Mutation rounds on a minibinder against a PadR transcription regulator

The target is Transcription regulator PadR N-terminal domain-containing protein.

Target sequence: MRHTLCVVHPMPTDTDIFESLRQELRRGTLILAVLAQLREERYGYSLRQALSGVGVEIDEGALYPMLRRLEAQGLLASEWREEDKRKKRFYQLSSEGRAVLARLADEWRAINAALEPLLEPAPSDGHQKG

Starting binder sequence: GPLADYLKFVSRIAKKTKAEVNGMDKLSDAEKEDVKDSLMDMFSIIVHLRELMAKLKNGEGSAKETEAEIEEDARWLRKDHKELKRMLKKAQ

Modelled complex:
Amino acid sequence: MRHTLCVVHPMPTDTDIFESLRQELRRGTLILAVLAQLREERYGYSLRQALSGVGVEIDEGALYPMLRRLEAQGLLASEWREEDKRKKRFYQLSSEGRAVLARLADEWRAINAALEPLLEPAPSDGHQKG
Amino acid sequence: GPLADYLKFVSRIAKKTKAEVNGMDKLSDAEKEDVKDSLMDMFSIIVHLRELMAKLKNGEGSAKETEAEIEEDARWLRKDHKELKRMLKKAQ
């Protein structure tokens, strides 16, 4: 019996590795999703709901700094408004933001077109013997 | 200072509530969503208050106008915090 004095520490599972890589992949699309949903005016909760509805989950600790940065860059405008007895900050694309979104959408489509052939499974016919 | 300490406190409560709300089985689904909606409003005000406090510290813009904005947002945050506590009492 090995005493290794081995305290068996749980190793990360394959699920943890996959989830880490999945998050990195999804991070690349987050800006596009946020800008697209802000073609219409939205406040924090309504934006989070709209993003969740298309499979994008984002924490408010990441969402609000992103919105503030996009506004500082001139891509969003915002307005404070009293609604339902609460103070809400509504965001919407600026004119520049709409133009940037259109260009980013084109870039996204180009990236997908380039990647789709690479994602095809290897042809089994080309590598089979016998 | 006292406002900065309050923001830390309320932010911690809001984050804890967010982490726990889906498990509050005495709340209906609609009530859980209302809590989440309220939390998002509170986070938005907290972020803005931090920006205003930094603006004041850095001497940017009108100190008088910035202080007035801080006072207004702090009143809204305290109101939202009180309402959050009321909603969470139902979860007991």
């Amino acid at each position: 019996m090995r005493h290794t004095l081995c305290v068996v520490h749980p190793m990360p599972t394959d699920t943890d590795i996959f989830e880490s890589l999945r998050q990195e992949l999804r991070r690349g699309t987050l800006i596009l999703a946020v800008l697209a949903q802000l073609r219409e005016e939205r406040y924090g909760y309504s934006l989070r709901q709209a993003l969740s509805g298309v499979g994008v989950e984002i924490d408010e600790g990441a969402l609000y700094p992103m919105l503030r940065r996009l506004e500082a860059q001139g891509l969003l405008a915002s307005e404070w408004r009293e609604e339902d007895k609460r103070k809400k900050r509504f965001y919407q694309l600026s004119s520049e933001g709409r133009a940037v979104l259109a260009r980013l959408a084109d870039e996204w489509r180009a990236i997908n077109a380039a990647l789709e052939p690479l994602l095809e499974p290897a042809p089994s016919d080309g590598h089979q013997k016998g | 200072g006292p406002l900065a300490d309050y923001l830390k406190f309320v932010s911690r409560i809001a984050k804890k509530t967010k982490a726990e709300v889906n498990g509050m089985d005495k709340l209906s689904d609609a009530e859980k969503e209302d809590v989440k909606d309220s939390l998002m409003d509170m986070f938005s005000i907290i972020v803005h208050l931090r920006e205003l406090m930094a603006k004041l510290k850095n001497g940017e813009g009108s100190a008088k106008e910035t202080e007035a904005e801080i006072e207004e947002d702090a009143r809204w945050l305290r109101k939202d915090h009180k309402e959050l506590k009321r909603m969470l009492k139902k979860a007991q």

All structures and binding outcomes here are computed predictions, and none is measured in an experiment.

Round 1 tests D73->F in binder helix 3, where the aspartate forms a salt bridge with target K87. Carrying this mutation, the binder is predicted to bind far worse than the starting design. No reliable pose emerges, so the contacts of F73 are unknown. In this background, the ring apparently does not make up for the lost charge pair. The mutation is dropped.

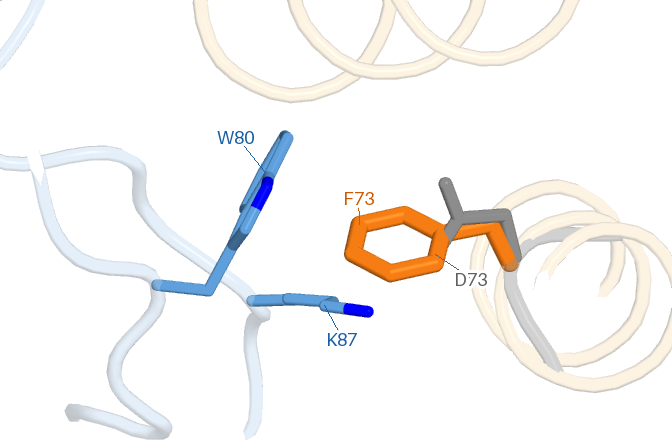
D73->F overlaid on the earlier pose, with the old side chain gray, the new one orange, and target W80 and K87 blue. The close-ups each come from a single predicted structure, whose polar contacts are dashed; the text goes by what most predictions agree on, which may be fewer bonds.

Round 2 tests E33->L/S38->D in binder helix 2. E33 hydrogen bonds to target Y45, and S38 rests against target R86. Relative to the starting design, the pair greatly weakens the predicted association and is discarded. The binder cannot be placed with confidence. A leucine side chain cannot hydrogen bond, which may contribute, but the effects of the two mutations cannot be separated.

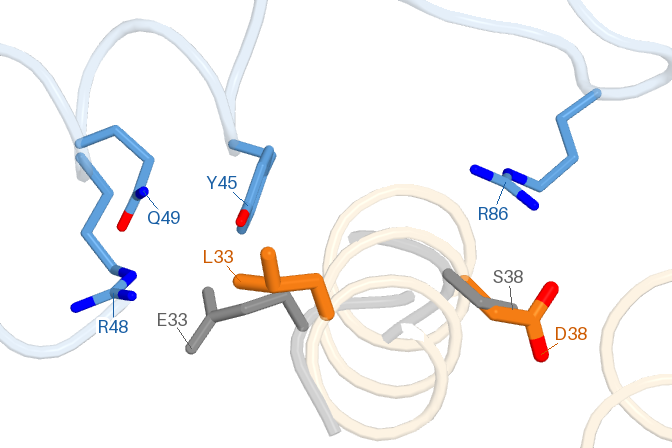
E33->L/S38->D overlaid on the earlier pose, with target Y45, R48, Q49 and R86.

Round 3 tests K18->R/D41->W. Binder K18, in helix 1, pairs with target D59 and E60, while binder D41, in helix 2, pairs with target R86 and K88. Applied together, the mutations are predicted to be highly detrimental to binding, and neither is kept. The pose is uncertain. Arginine preserves a charge whereas tryptophan replaces one with bulk, making position 41 the likelier cause, though it is not isolated.

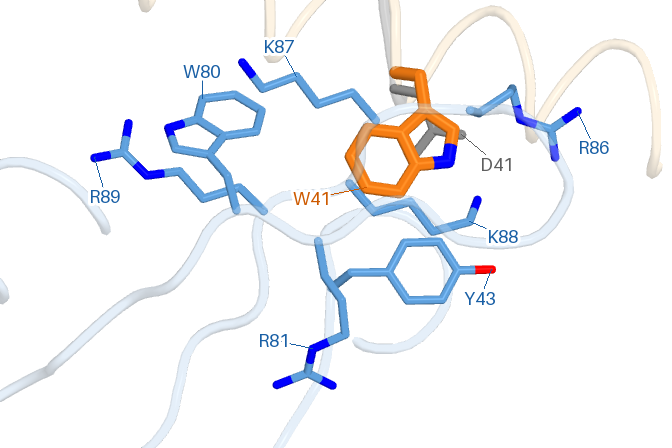
D41->W overlaid on the earlier pose, with target residues including Y43, W80, R86 and K88.

Round 4 tests D37->N/D41->S. Both binder aspartates form salt bridges with target R86 and K88, and D37 also hydrogen bonds to target Y43 and touches Y45. In this variant, the modelled hold on the target is much weaker, so the starting design stays. There is no trustworthy pose to inspect. Both replacements are polar but neutral, suggesting that this basic patch needs negative charge opposite it.

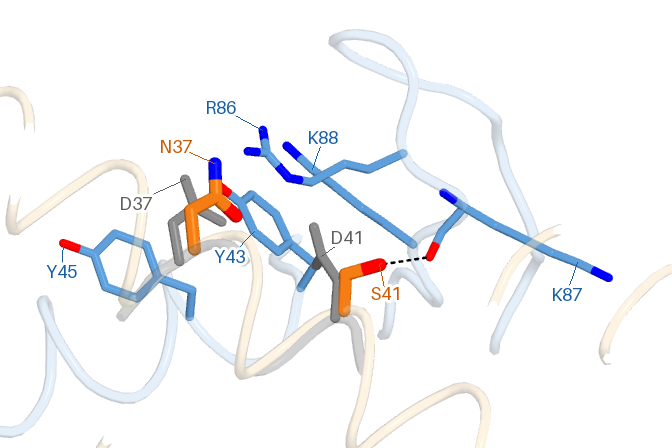
D37->N/D41->S with target Y43, Y45, R86 and K88.

Round 5 tests E33->S, changing a binder residue that hydrogen bonds to target Y45. Under this mutation, interaction with the target is expected to be strongly disfavoured, and it is set aside. Serine still makes the hydrogen bond, but neighbouring binder D34 loses its salt bridge to target R86. The glutamate's charge or reach may therefore matter beyond the hydrogen bond itself.

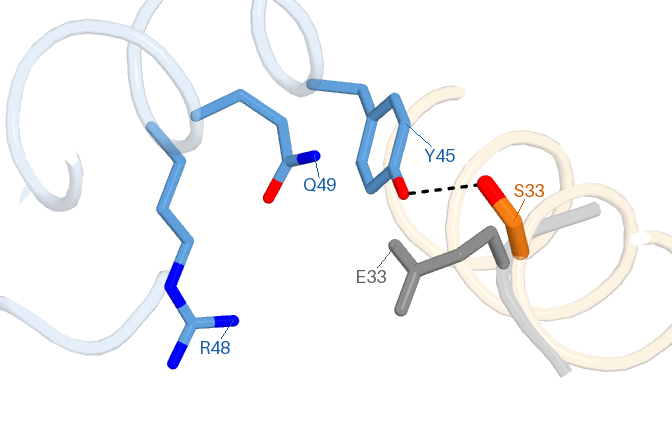
E33->S with target Y45, R48 and Q49.

Round 6 tests E51->Q, farther along binder helix 2, where the glutamate lies against target R68 in a salt bridge. Once it is introduced, the design is predicted to become a much weaker binder, so E51 stays. The variant has no dependable pose. Glutamine has nearly the same shape as glutamate, which points to the missing charge as the cause.

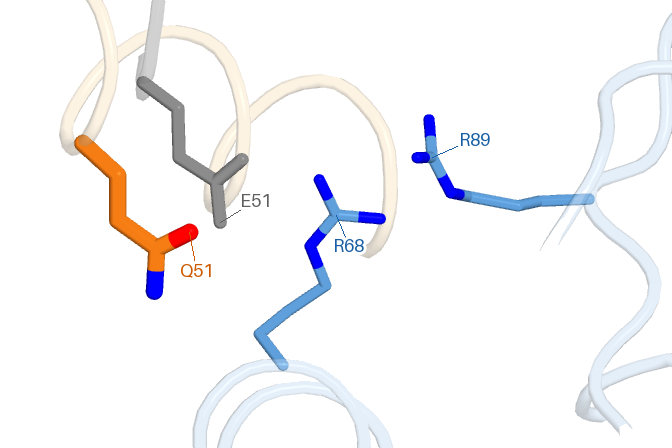
E51->Q with target R68 and R89.

Round 7 tests E67->A in binder helix 3, at a position with no persistent target contact. Carrying it, the binder is predicted to bind better than the start, and becomes the best design so far. Alanine makes no persistent contact either, so the interface does not explain the gain. Its preference for helices may help the fold.

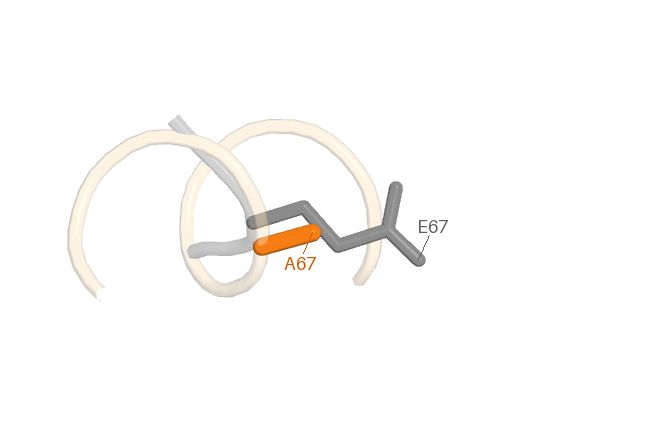
E67->A, with no target residue close enough to be drawn.

Round 8 tests K8->N/D80->G. Binder K8, in helix 1, has no lasting target contact, and binder D80, in helix 3, leans on target R86. Relative to the best design so far, the pair strengthens the computed association and is carried forward with A67. Neither new residue holds a target contact. Target R86 also loses its salt bridges to binder D37 and D41 and its contact with binder S38. These losses do not explain the improvement, and neither mutation can be credited alone.

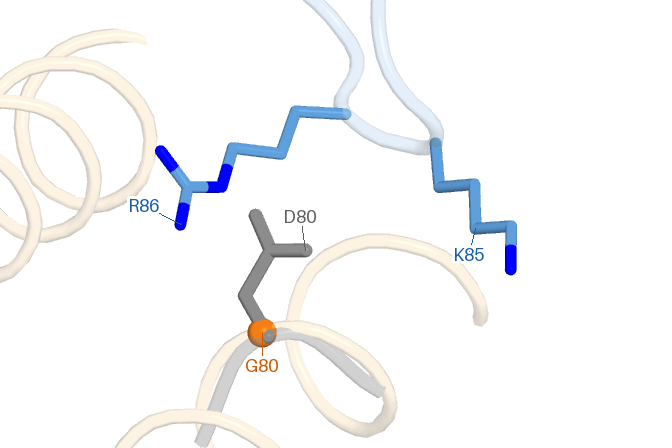
D80->G with target K85 and R86.

Round 9 tests D37->S. This binder aspartate now pairs with target K88, hydrogen bonds to Y43 and sits against both Y43 and Y45. Applied to the best design so far, the mutation is predicted to be detrimental to binding and is dropped. Serine retains only the contact with target Y45, probably because it lacks the length and charge to engage the others.

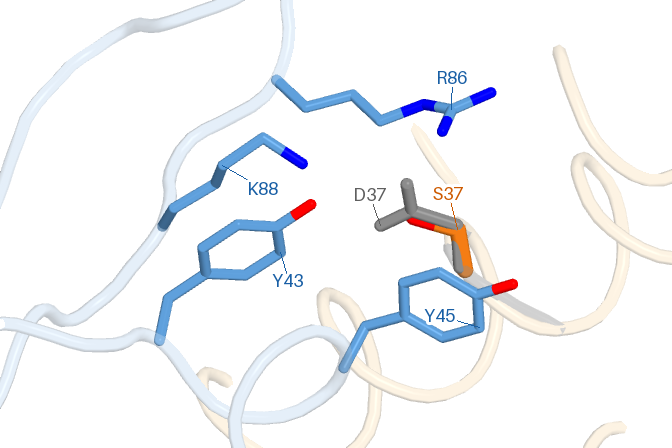
D37->S with target Y43, Y45, R86 and K88.

Round 10 tests K79->D in binder helix 3, where the lysine only grazes target K85. In this variant, the predicted hold on the target is far weaker, so K79 stays. Aspartate finds no stable contact, despite the nearby positive charge. The contacts do not account for so large a loss, though reversing the charge might disturb the binder's own helix.

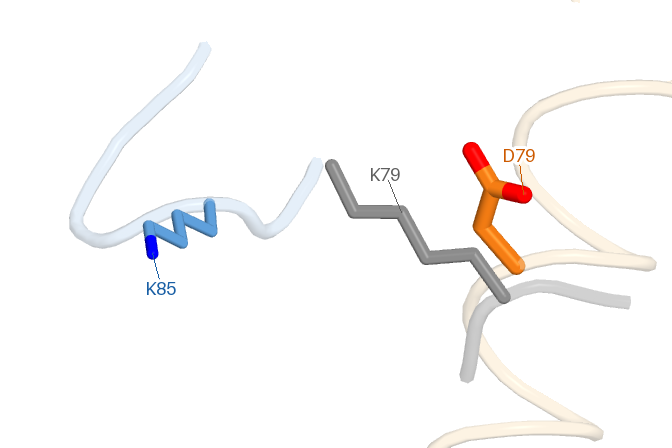
K79->D with target K85.

Round 11 tests E33->Y, at the binder glutamate hydrogen bonded to target Y45. Under this mutation, the modelled interaction is strongly disfavoured, and it is not kept. The new ring lies against target Y45 without the hydrogen bond, and binder D37 regains its salt bridge to target R86. Serine and tyrosine both remove a carboxylate, so the acidic group is plausibly what matters here.

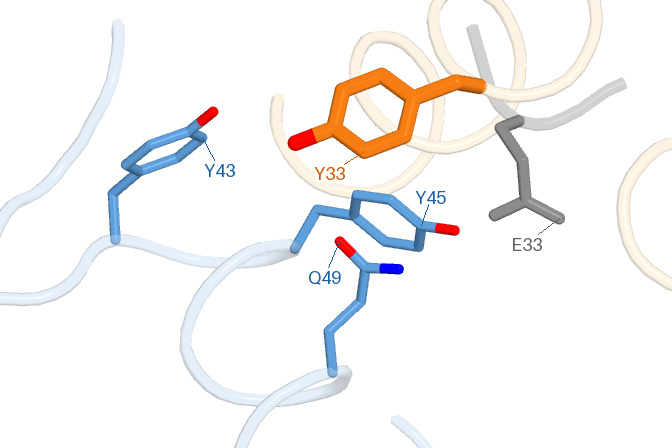
E33->Y with target Y43, Y45 and Q49.

Round 12 tests W76->F in binder helix 3, where the tryptophan lies across target E82, R86 and K87. With the mutation in place, the design is expected to be a far weaker binder, and it is discarded. Phenylalanine reaches only target K87. The smaller ring seems unable to span this stretch of the target.

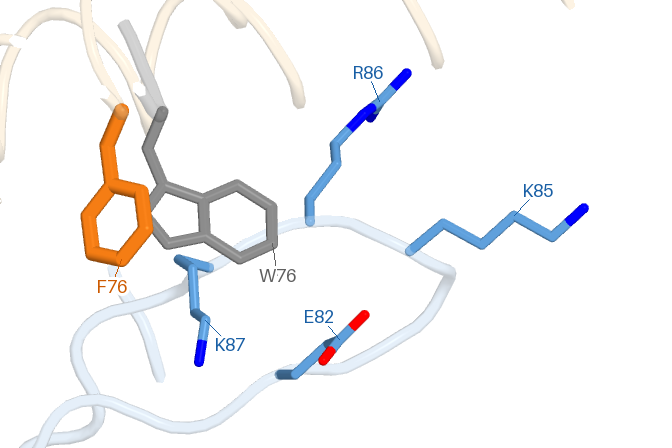
W76->F with target E82, K85, R86 and K87.

Round 13 tests W76->K, replacing the same binder ring over target E82, R86 and K87. Carrying lysine, the binder is predicted to bind far worse than the best design so far, which stands. No pose is reliable. A flexible, positive side chain probably substitutes poorly for a flat ring, and the target's nearby basic residues may repel it.

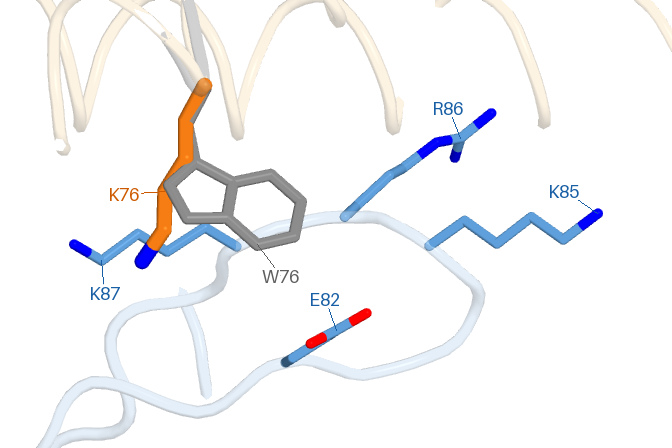
W76->K overlaid on the earlier pose, with target E82, K85, R86 and K87.

Round 14 tests W76->Y, again opposite target E82, R86 and K87. Relative to the best design so far, it sharply weakens the computed association, so tryptophan stays. Tyrosine hydrogen bonds to target E82 and touches K87, but loses R86. Together, the substitutions here suggest that the broad indole surface is worth more than an added hydrogen bond.

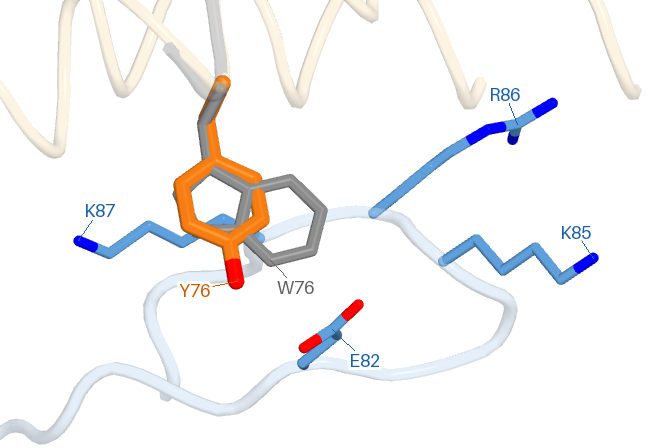
W76->Y with target E82, K85, R86 and K87.

Round 15 tests D73->F on the binder carrying N8, A67 and G80, where D73 still pairs with target K87. Applied to this binder, the mutation is predicted to be beneficial and is kept. F73 nestles against target W80 and K87. Binder W76 gains contact with target K85, while binder D41 stops touching target R86. Packing against a tryptophan and a lysine's hydrocarbon stem plausibly outweighs the lost salt bridge. The same mutation fares far worse in round 1, so its value appears to depend on the intervening mutations, although which of them matters is unknown.

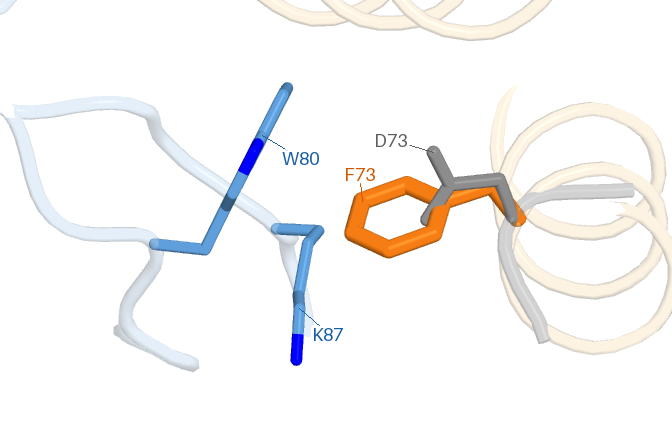
D73->F with target W80 and K87.

Round 16 tests D41->G/E51->S in binder helix 2, where the acids form salt bridges with target K88 and R68, respectively. In this variant, the predicted hold on the target is much weaker, and both mutations are dropped. The complex cannot be modelled confidently. Lost charge pairing is a likely reason, and glycine may also loosen the helix, but the share of each mutation is unresolved.

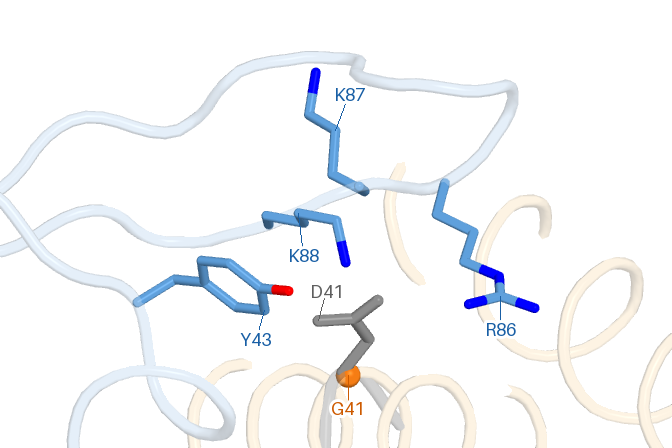
D41->G overlaid on the earlier pose, with target Y43, R86, K87 and K88.

The best design overall comes from round 15. It carries K8->N/E67->A/D73->F/D80->G and is predicted to bind far better than the start, with a confidently modelled interface.

Final binder sequence: GPLADYLNFVSRIAKKTKAEVNGMDKLSDAEKEDVKDSLMDMFSIIVHLRELMAKLKNGEGSAKETAAEIEEFARWLRKGHKELKRMLKKAQ

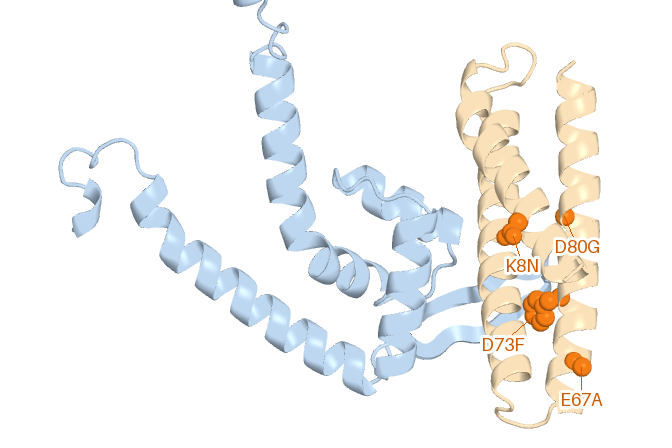
The whole final complex, with the target pale blue, the binder pale orange and the side chains that differ from the start as orange spheres.

For this target, the predictions favour a binder whose helix 2 combines hydrophobic packing with well-placed acids. Binder M40, F43, S44 and V47 gather around target Y64, binder I45 and H48 meet target W80, and binder K18 reaches from helix 1 to target E60, although none is tested alone. The preference for acids is better supported: E33 facing target Y45, D37 facing target Y43 and K88, and E51 facing target R68. Binder D41, facing target K88, probably belongs with them, but is only changed in combination.

On binder helix 3, the predictions favour tryptophan at 76 across target E82 and K85 to K87, and lysine at 79. Phenylalanine at 73 is favoured against target W80 and K87 once binder N8, A67 and G80 are present. The changes to avoid are neutralising the acids at 33, 37, 41 and 51, shrinking or removing the ring at 76, and reversing the charge at 79.